Mutating a minibinder against a DUF6894 family protein

The starting design is a 94-residue minibinder, and its target is a DUF6894 family protein from Methylorubrum, possibly just one domain of it. Every structure and binding effect described here is a model's prediction, not an experimental finding.

Target sequence: MPRFYIDTVKGCEETRDEDGETYRDIVEARQATILALPGLCDGDLPDGITQHYRAILRDEFGKVLYTADLNFCGKWEI

Starting design: QNEEEEEEELKKKLKELVKEIEEEQEGEQRFKMQIIVHDPKSKIFDIKVFDENGNLLLTVRLEVNVTFFSIEELLEFMRRILKIVLREVIKKFQ

Computed backbone of the complex, before any changes:
């Protein structure tokens, strides 16, 4: 089963995936990359500030295969 | 046209998802949520959260640059976002 790496970016701060995970194929790895985005928002609900999140799928050779982006902005109305 | 039909199906499924999550809530205070689709291509969403009396508590804007292979993939993405948003509201208002 091929190994893929999912890096994440929160604003300007990158977290590189050094270990990776094995997946059945690139389609499964891409779905995991997309579904990593919601988890980046957990506990991070800025009041009136937009936060940018990115998830980046790489293969074993470091080639970027897919990128997903999310802008998230929360405003408390109280 | 096909775009209008796809947008209406998306809105219907998002309303169903919201109802499902609202009904899963535990505790004494039950929050209500609404999703607004701003772009017909469904890249920009608002999530509004209300208390039981209809007071608006929180607005979240999402701009999603993700190519989904299916509406089911989009709904799972949104389910995870909604659960996080609801958790944050519960923590604040208990």
């Amino acid at each position: 089963m091929p190994r893929f790496y999912i890096d994440t970016v929160k604003g300007c701060e990158e977290t590189r995936d050094e270990d990776g995970e094995t997946y059945r194929d690139i389609v499964e790895a891409r779905q995991a990359t997309i579904l990593a985005l919601p988890g980046l928002c957990d506990g991070d609900l800025p009041d009136g500030i937009t936060q940018h999140y990115r998830a980046i799928l790489r293969d074993e050779f470091g080639k970027v295969l897919y990128t997903a982006d999310l802008n998230f902005c929360g405003k408390w109305e109280i | 046209q096909n775009e209008e039909e796809e947008e209406e199906e998306l809105k219907k499924k998002l309303k169903e998802l919201v109802k499902e999550i609202e009904e899963e809530q535990e505790g004494e205070q039950r929050f209500k949520m609404q999703i607004i689709v701003h772009d017909p291509k469904s890249k920009i969403f608002d999530i509004k959260v209300f208390d039981e009396n209809g007071n608006l508590l929180l607005t979240v804007r999402l701009e999603v640059n993700v190519t989904f292979f299916s509406i089911e993939e989009l709904l799972e993405f949104m389910r995870r976002i909604l659960k996080i948003v609801l958790r944050e509201v519960i923590k604040k208002f208990q």

The binder's third strand pairs, backbone to backbone, with the target strand running from D69 toward E77. The loop that follows reaches target R30 and I34. The binder's second helix then lies across target L35, L37 and P38, passes D42 and L45, and ends at W76 and I78.

Each mutant is made from, and compared with, the best design so far, called the template. Mutated positions always belong to the binder, and the residues they touch belong to the target.

1. The first mutant changes L to S at position 62, N to R at 65 and E to R at 76. Binder L62 rests on target L70 and F72, N65 pairs with D69, and E76 touches L35. Predicted affinity is lower than the template's. Binder S62 keeps only F72, R65 stays paired, R76 hardly reaches L35, and F77 loses target L70. Thinner packing around L70 may be responsible, but no mutation is isolated.

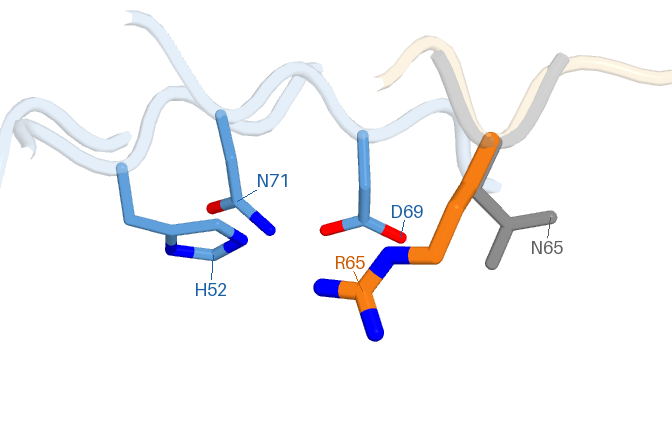
N to R at position 65 near target H52, D69 and N71, with the old side chain gray, the new one orange and target residues blue. Each close-up shows one of several predicted models, with close polar atoms joined by dashes; the discussion ignores those that don't recur across predictions.

2. Next is I to A at position 81, in the helix, where the isoleucine leans on target P38. Introduce it and the model shows no shift in binding. Alanine only grazes P38, so a large side chain seems unnecessary here.

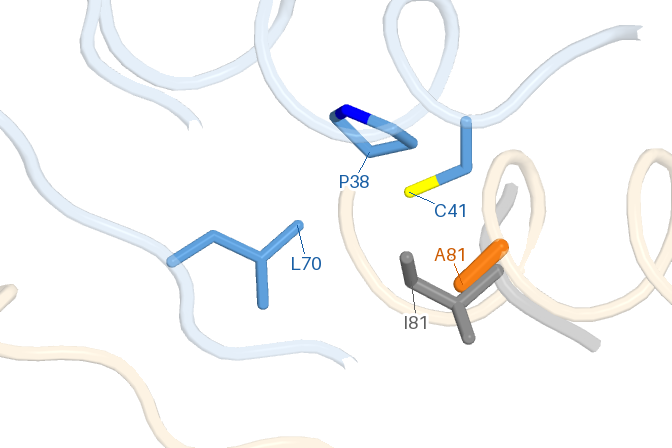
I to A at position 81, with target P38, C41 and L70.

3. This mutant combines L to F at position 57, I to F at 81 and E to R at 88. Binder L57 pairs with target E77, I81 touches P38, and E88 lies on L45, near the like-charged D42. The predicted effect is a probable impairment. The pairing survives, binder F81 shifts to target C41 and F72, and R88 hydrogen-bonds to the G43 backbone. Binder L62 loses F72, so the new ring at 81 may crowd it, though the mutations cannot be separated.

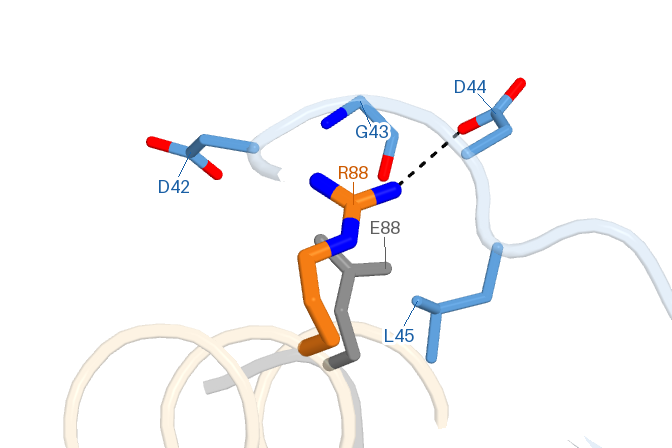
E to R at position 88, with target D42, G43, D44 and L45.

4. E becomes Q at position 63, where the glutamate meets target N71 through both backbone and side chain. So edited, the binder is expected to bind just as strongly. Glutamine keeps only the backbone pairing, which suggests that the side chain adds little.

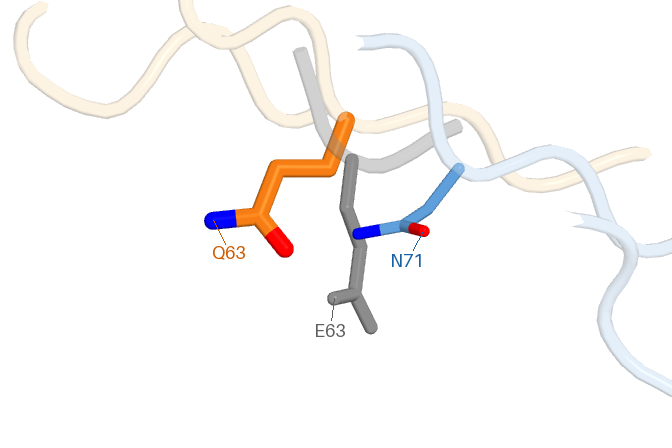
E to Q at position 63, with target N71.

5. The mutations are F to M at position 77, R to Y at 80 and F to I at 93. Binder F77 covers target L37, P38 and L70, R80 touches L35 and P38, and F93 touches W76 and I78. In the model, this looks like a step backward. Binder M77 touches I34 and P38 but misses L37 and L70, Y80 keeps the arginine's partners, and I93 merely brushes I78. Losing the ring that fills the greasy patch between the target's helix and strand is a plausible, unproven cause.

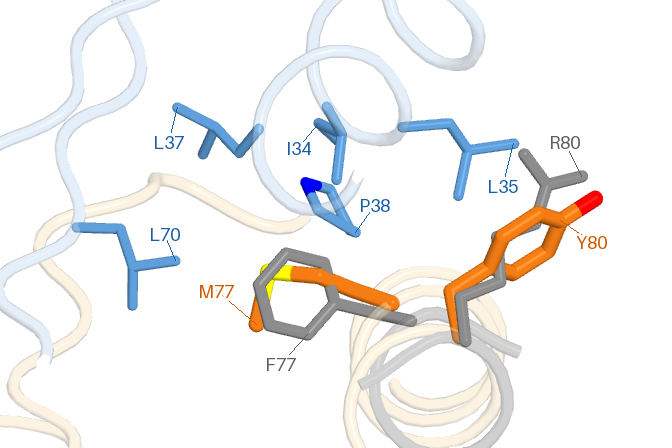
F to M at position 77 and R to Y at 80, with target I34, L35, L37, P38 and L70.

6. Here L becomes S at position 56, R becomes M at 61 and F becomes N at 93. The old residues touch target E77, the C73 backbone, and W76 and I78, respectively. The prediction is no gain, no loss. Binder M61 keeps the pairing, while S56 and N93 make only glancing contact. These edge side chains appear dispensable, which makes position 93 a less likely culprit in mutant 5.

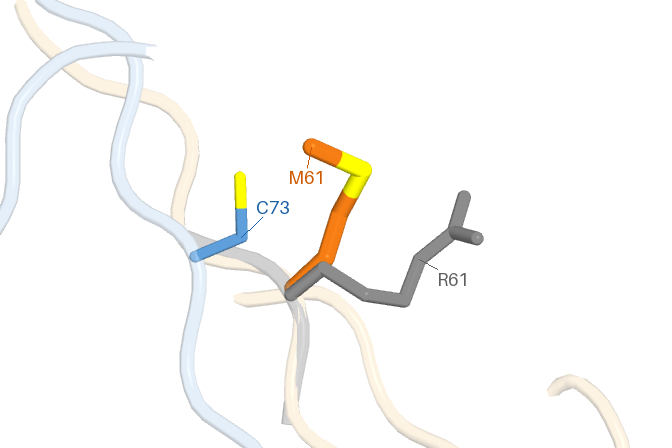
R to M at position 61, with target C73.

7. L becomes V at position 58, a strand site against target L45, K75 and W76. Computed affinity is similar to the template's. Valine gives up K75 but keeps the two hydrophobic partners, which is apparently enough.

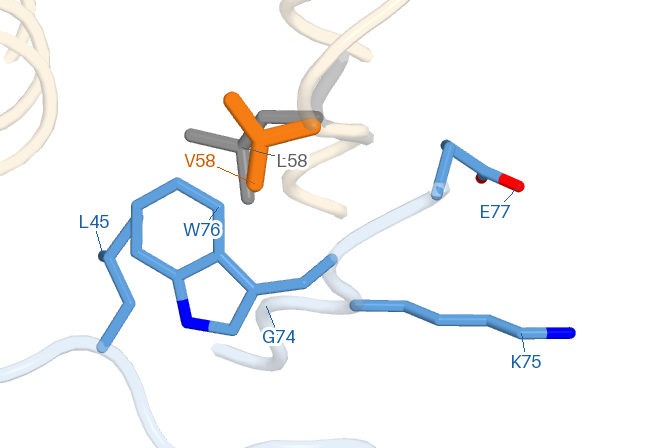
L to V at position 58, with target L45, G74, K75, W76 and E77.

8. R becomes E at position 80, where the arginine lies over target L35 and P38. Reverse this charge and you get no predicted change in binding. Glutamate touches only P38. Neither partner is charged, which may explain the indifference.

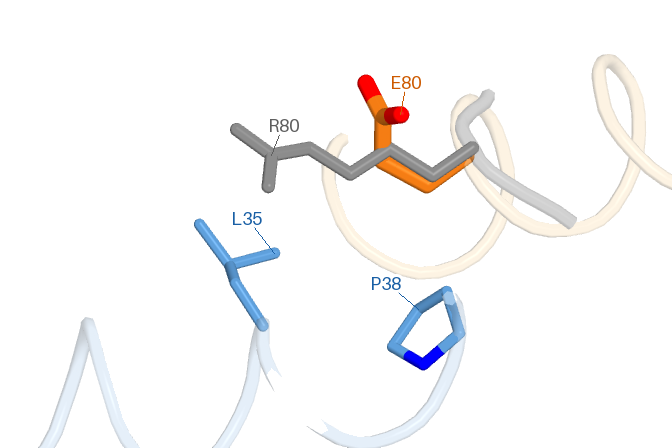
R to E at position 80, with target L35 and P38.

9. F becomes L at position 69, a loop residue resting on target R30. The model calls it a probable wash. Leucine rests on R30 too, so the contact does not seem to need a ring.

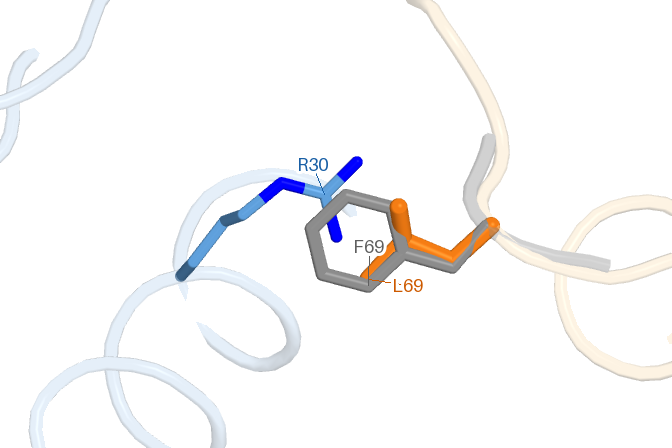
F to L at position 69, with target R30.

10. E becomes Y at position 88, where the glutamate touches target L45 close to the negative D42. With this mutation, the binder is predicted to bind more strongly. Tyrosine nestles against target L45, F72 and W76 and hydrogen-bonds to the C41 backbone. The gain probably comes from removing charge repulsion and covering a hydrophobic pocket. This mutant becomes the template.

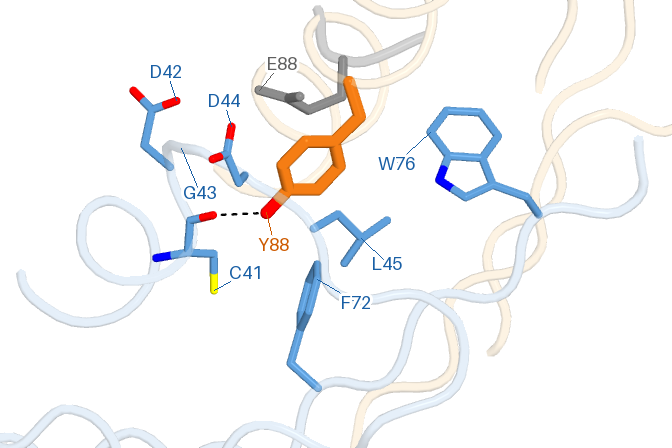
E to Y at position 88, with target C41, D42, L45, F72 and W76.

11. This mutant takes L to I at position 62, F to N at 77 and Y to K at 88. Binder L62 touches target L70, F77 covers I34, L37, P38 and L70, and Y88 fills its pocket. As modelled, it looks like a setback. Binder I62 switches to F72 and N77 keeps only P38. K88 hydrogen-bonds to the C41 and G43 backbones but loses F72 and W76. Polar groups probably cannot replace the hydrophobic cover at two sites, though each one's share is unknown.

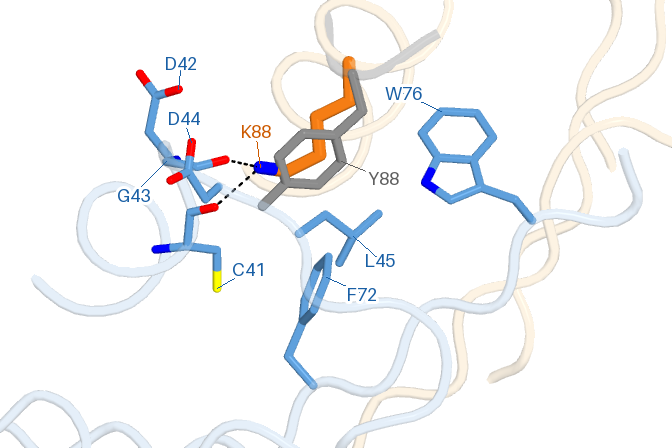
Y to K at position 88, with target C41, G43, L45, F72 and W76.

12. Where the strand turns into the loop, N becomes K at position 65, V becomes A at 66 and T becomes D at 67. Binder N65 pairs with target D69, V66 touches I34 and A68, and T67 makes a backbone hydrogen bond to R30. This variant is a keeper, predicted to bind better. Binder K65 stays paired, A66 keeps I34, and D67 retains R30 while adding hydrogen bonds and packing with target Y66. A better-anchored loop, or lysine's charge beside D69, could explain the gain. All three mutations enter the template, with none credited alone.

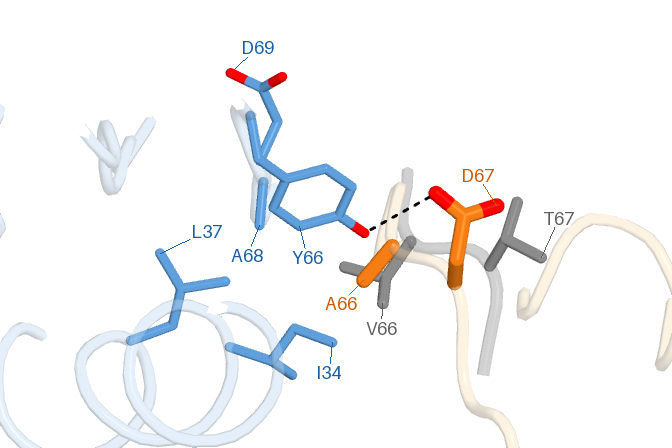
V to A at position 66 and T to D at 67, with target I34, L37, Y66, A68 and D69.

13. I becomes N at position 81, where the isoleucine now touches target P38 and F72. Modelled affinity is lower than the template's. Asparagine keeps only P38. Since alanine was tolerated on the earlier template, the likely problem is a polar amide in greasy surroundings rather than lost bulk.

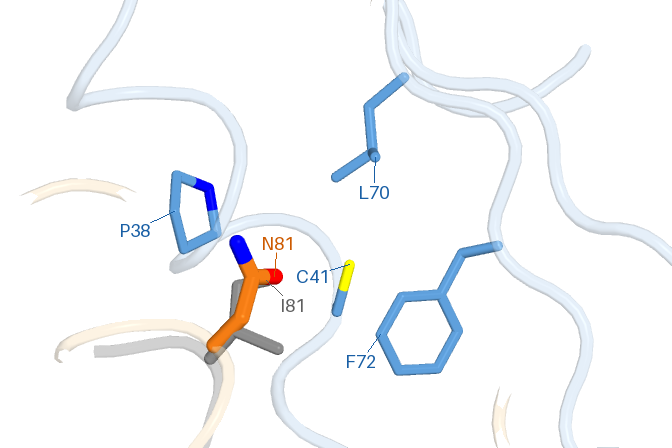
I to N at position 81, with target P38, C41, L70 and F72.

14. The mutations are L to N at position 56, L to S at 62 and V to N at 89, which touch target E77, L70 and W76, respectively. Make them and predicted binding does not shift. Both asparagines keep their partners, while binder S62 skims L70, N71 and F72. Serine is tolerated in this setting, so it may not account for mutant 1 alone.

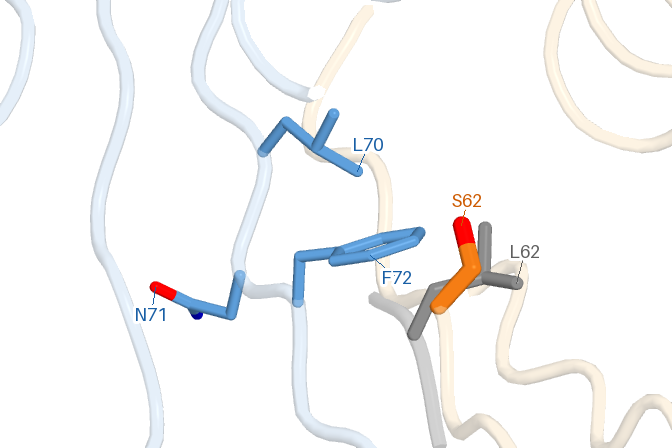
L to S at position 62, with target L70, N71 and F72.

15. Now R becomes E at position 61, R becomes K at 80 and F becomes L at 93. Binder R61 pairs with target C73, R80 touches L35 and P38, and F93 touches I78. The computed result is a probable wash. All three keep those contacts. Position 61 binds through its backbone, which presumably lets it accept either charge.

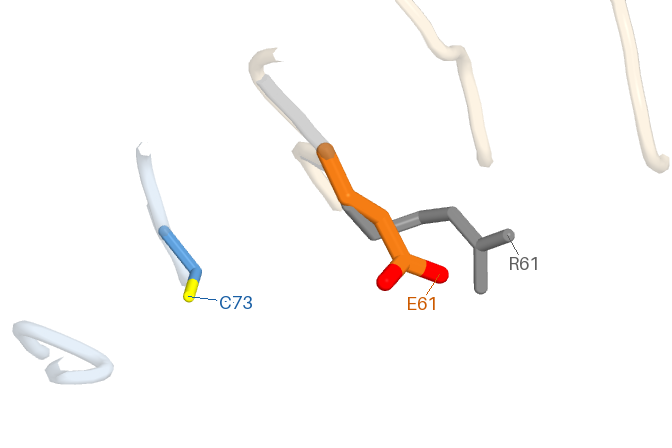
R to E at position 61, with target C73.

16. R to E at position 80 returns on the current template, where the arginine still touches target L35 and P38. The binder is expected to hold the target just as strongly. Glutamate again keeps only P38, so the arginine's reach to L35 seems to matter little.

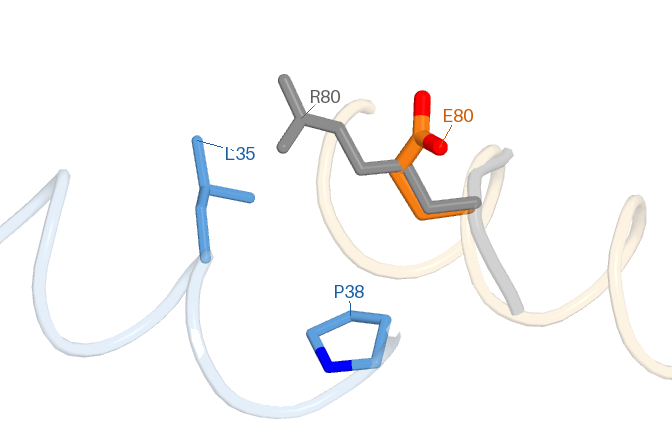
R to E at position 80 on the current template, with target L35 and P38.

17. This mutant changes F to N at position 68, F to I at 69 and R to Q at 87. Binder F68 touches target I34, F69 touches V27 and R30, and R87 forms a salt bridge with D42. In the model, it looks like a wash. Binder N68 only brushes R30, I69 takes over I34, and Q87 has no lasting contact. Binder D67 also loses its side-chain bond to target Y66 and its bond to R30. The contacts do not explain why these losses are tolerated, and they caution against crediting D67 for mutant 12.

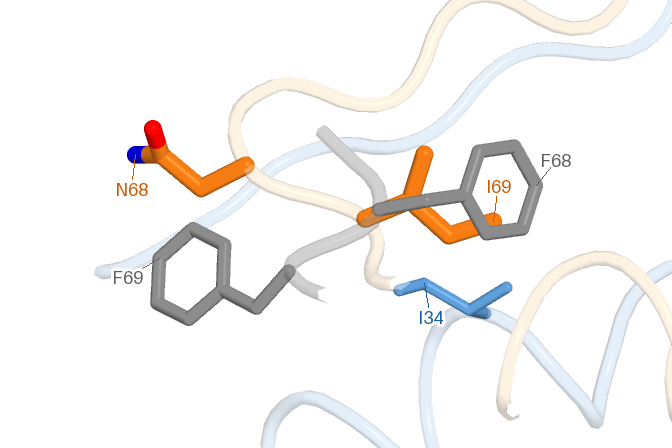
F to I at position 69 and F to N at 68, with target I34 and the old binder laid onto the new pose.

18. Here L becomes I at position 62, R becomes D at 87 and Y becomes I at 88. Binder L62 touches target L70, R87 bridges to D42, and Y88 sits among C41, L45, F72 and W76. The model predicts neither gain nor loss. Binder I62 adds F72, and I88 keeps L45 and W76. D87 puts a like charge near target D42, but binder K91 forms a salt bridge there that may compensate.

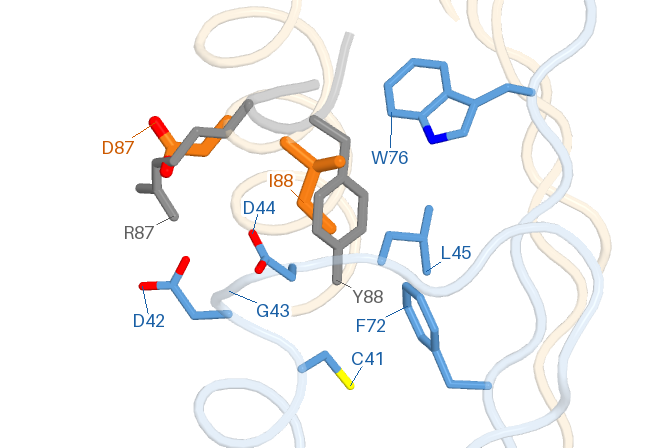
Y to I at position 88 and R to D at 87, with target C41, D42, L45, F72 and W76.

19. The mutations are E to I at position 63, I to M at 81 and Y to V at 88. Binder E63 bonds to target N71, I81 touches P38 and F72, and Y88 occupies its pocket. Predicted affinity is similar to the template's. Binder I63 keeps the backbone pairing, and V88 touches P46 and W76. M81 extends to C41 and L70, perhaps offsetting the smaller residue at 88.

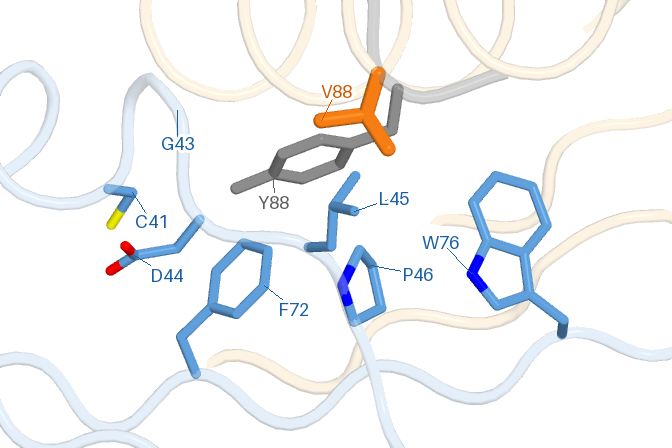
Y to V at position 88, with target C41, L45, P46, F72 and W76.

The best design is mutant 12, which carries E to Y at position 88, N to K at 65, V to A at 66 and T to D at 67. It is predicted to bind better than the starting design, with a confidently modelled interface.

Final design: QNEEEEEEELKKKLKELVKEIEEEQEGEQRFKMQIIVHDPKSKIFDIKVFDENGNLLLTVRLEVKADFFSIEELLEFMRRILKIVLRYVIKKFQ

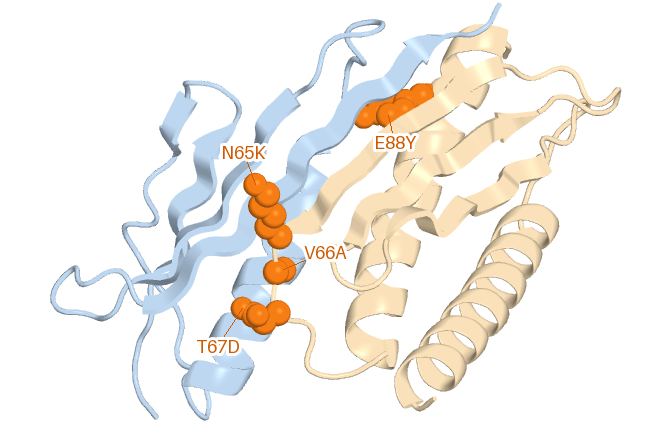
The whole final complex, with the target pale blue, the binder pale orange and side chains that differ from the start as orange spheres.

For this target, the predictions favor a paired strand beside a helix with a hydrophobic face. Binder positions 57, 59, 61, 63 and 65 supply the backbone pairing, and the side chains at 61 and 63 can vary. Position 88 favors an uncharged, hydrophobic residue against target L45 and W76. Tyrosine gives the only gain traced to a single mutation, although isoleucine and valine hold up alongside other changes. Position 81 favors a nonpolar side chain, which can be small. F77 is worth keeping over target L37, P38 and L70, since both mutants replacing it fare worse, albeit with other mutations present. At the turn into the loop, binder K65, A66 and D67 are favored as a set.

Binder positions 56, 69, 80, 87 and 93 appear forgiving. The predictions argue against glutamate at 88 and asparagine at 81 and, less firmly, against a positive charge at 88, a bulky ring at 81 or the loss of the ring at 77.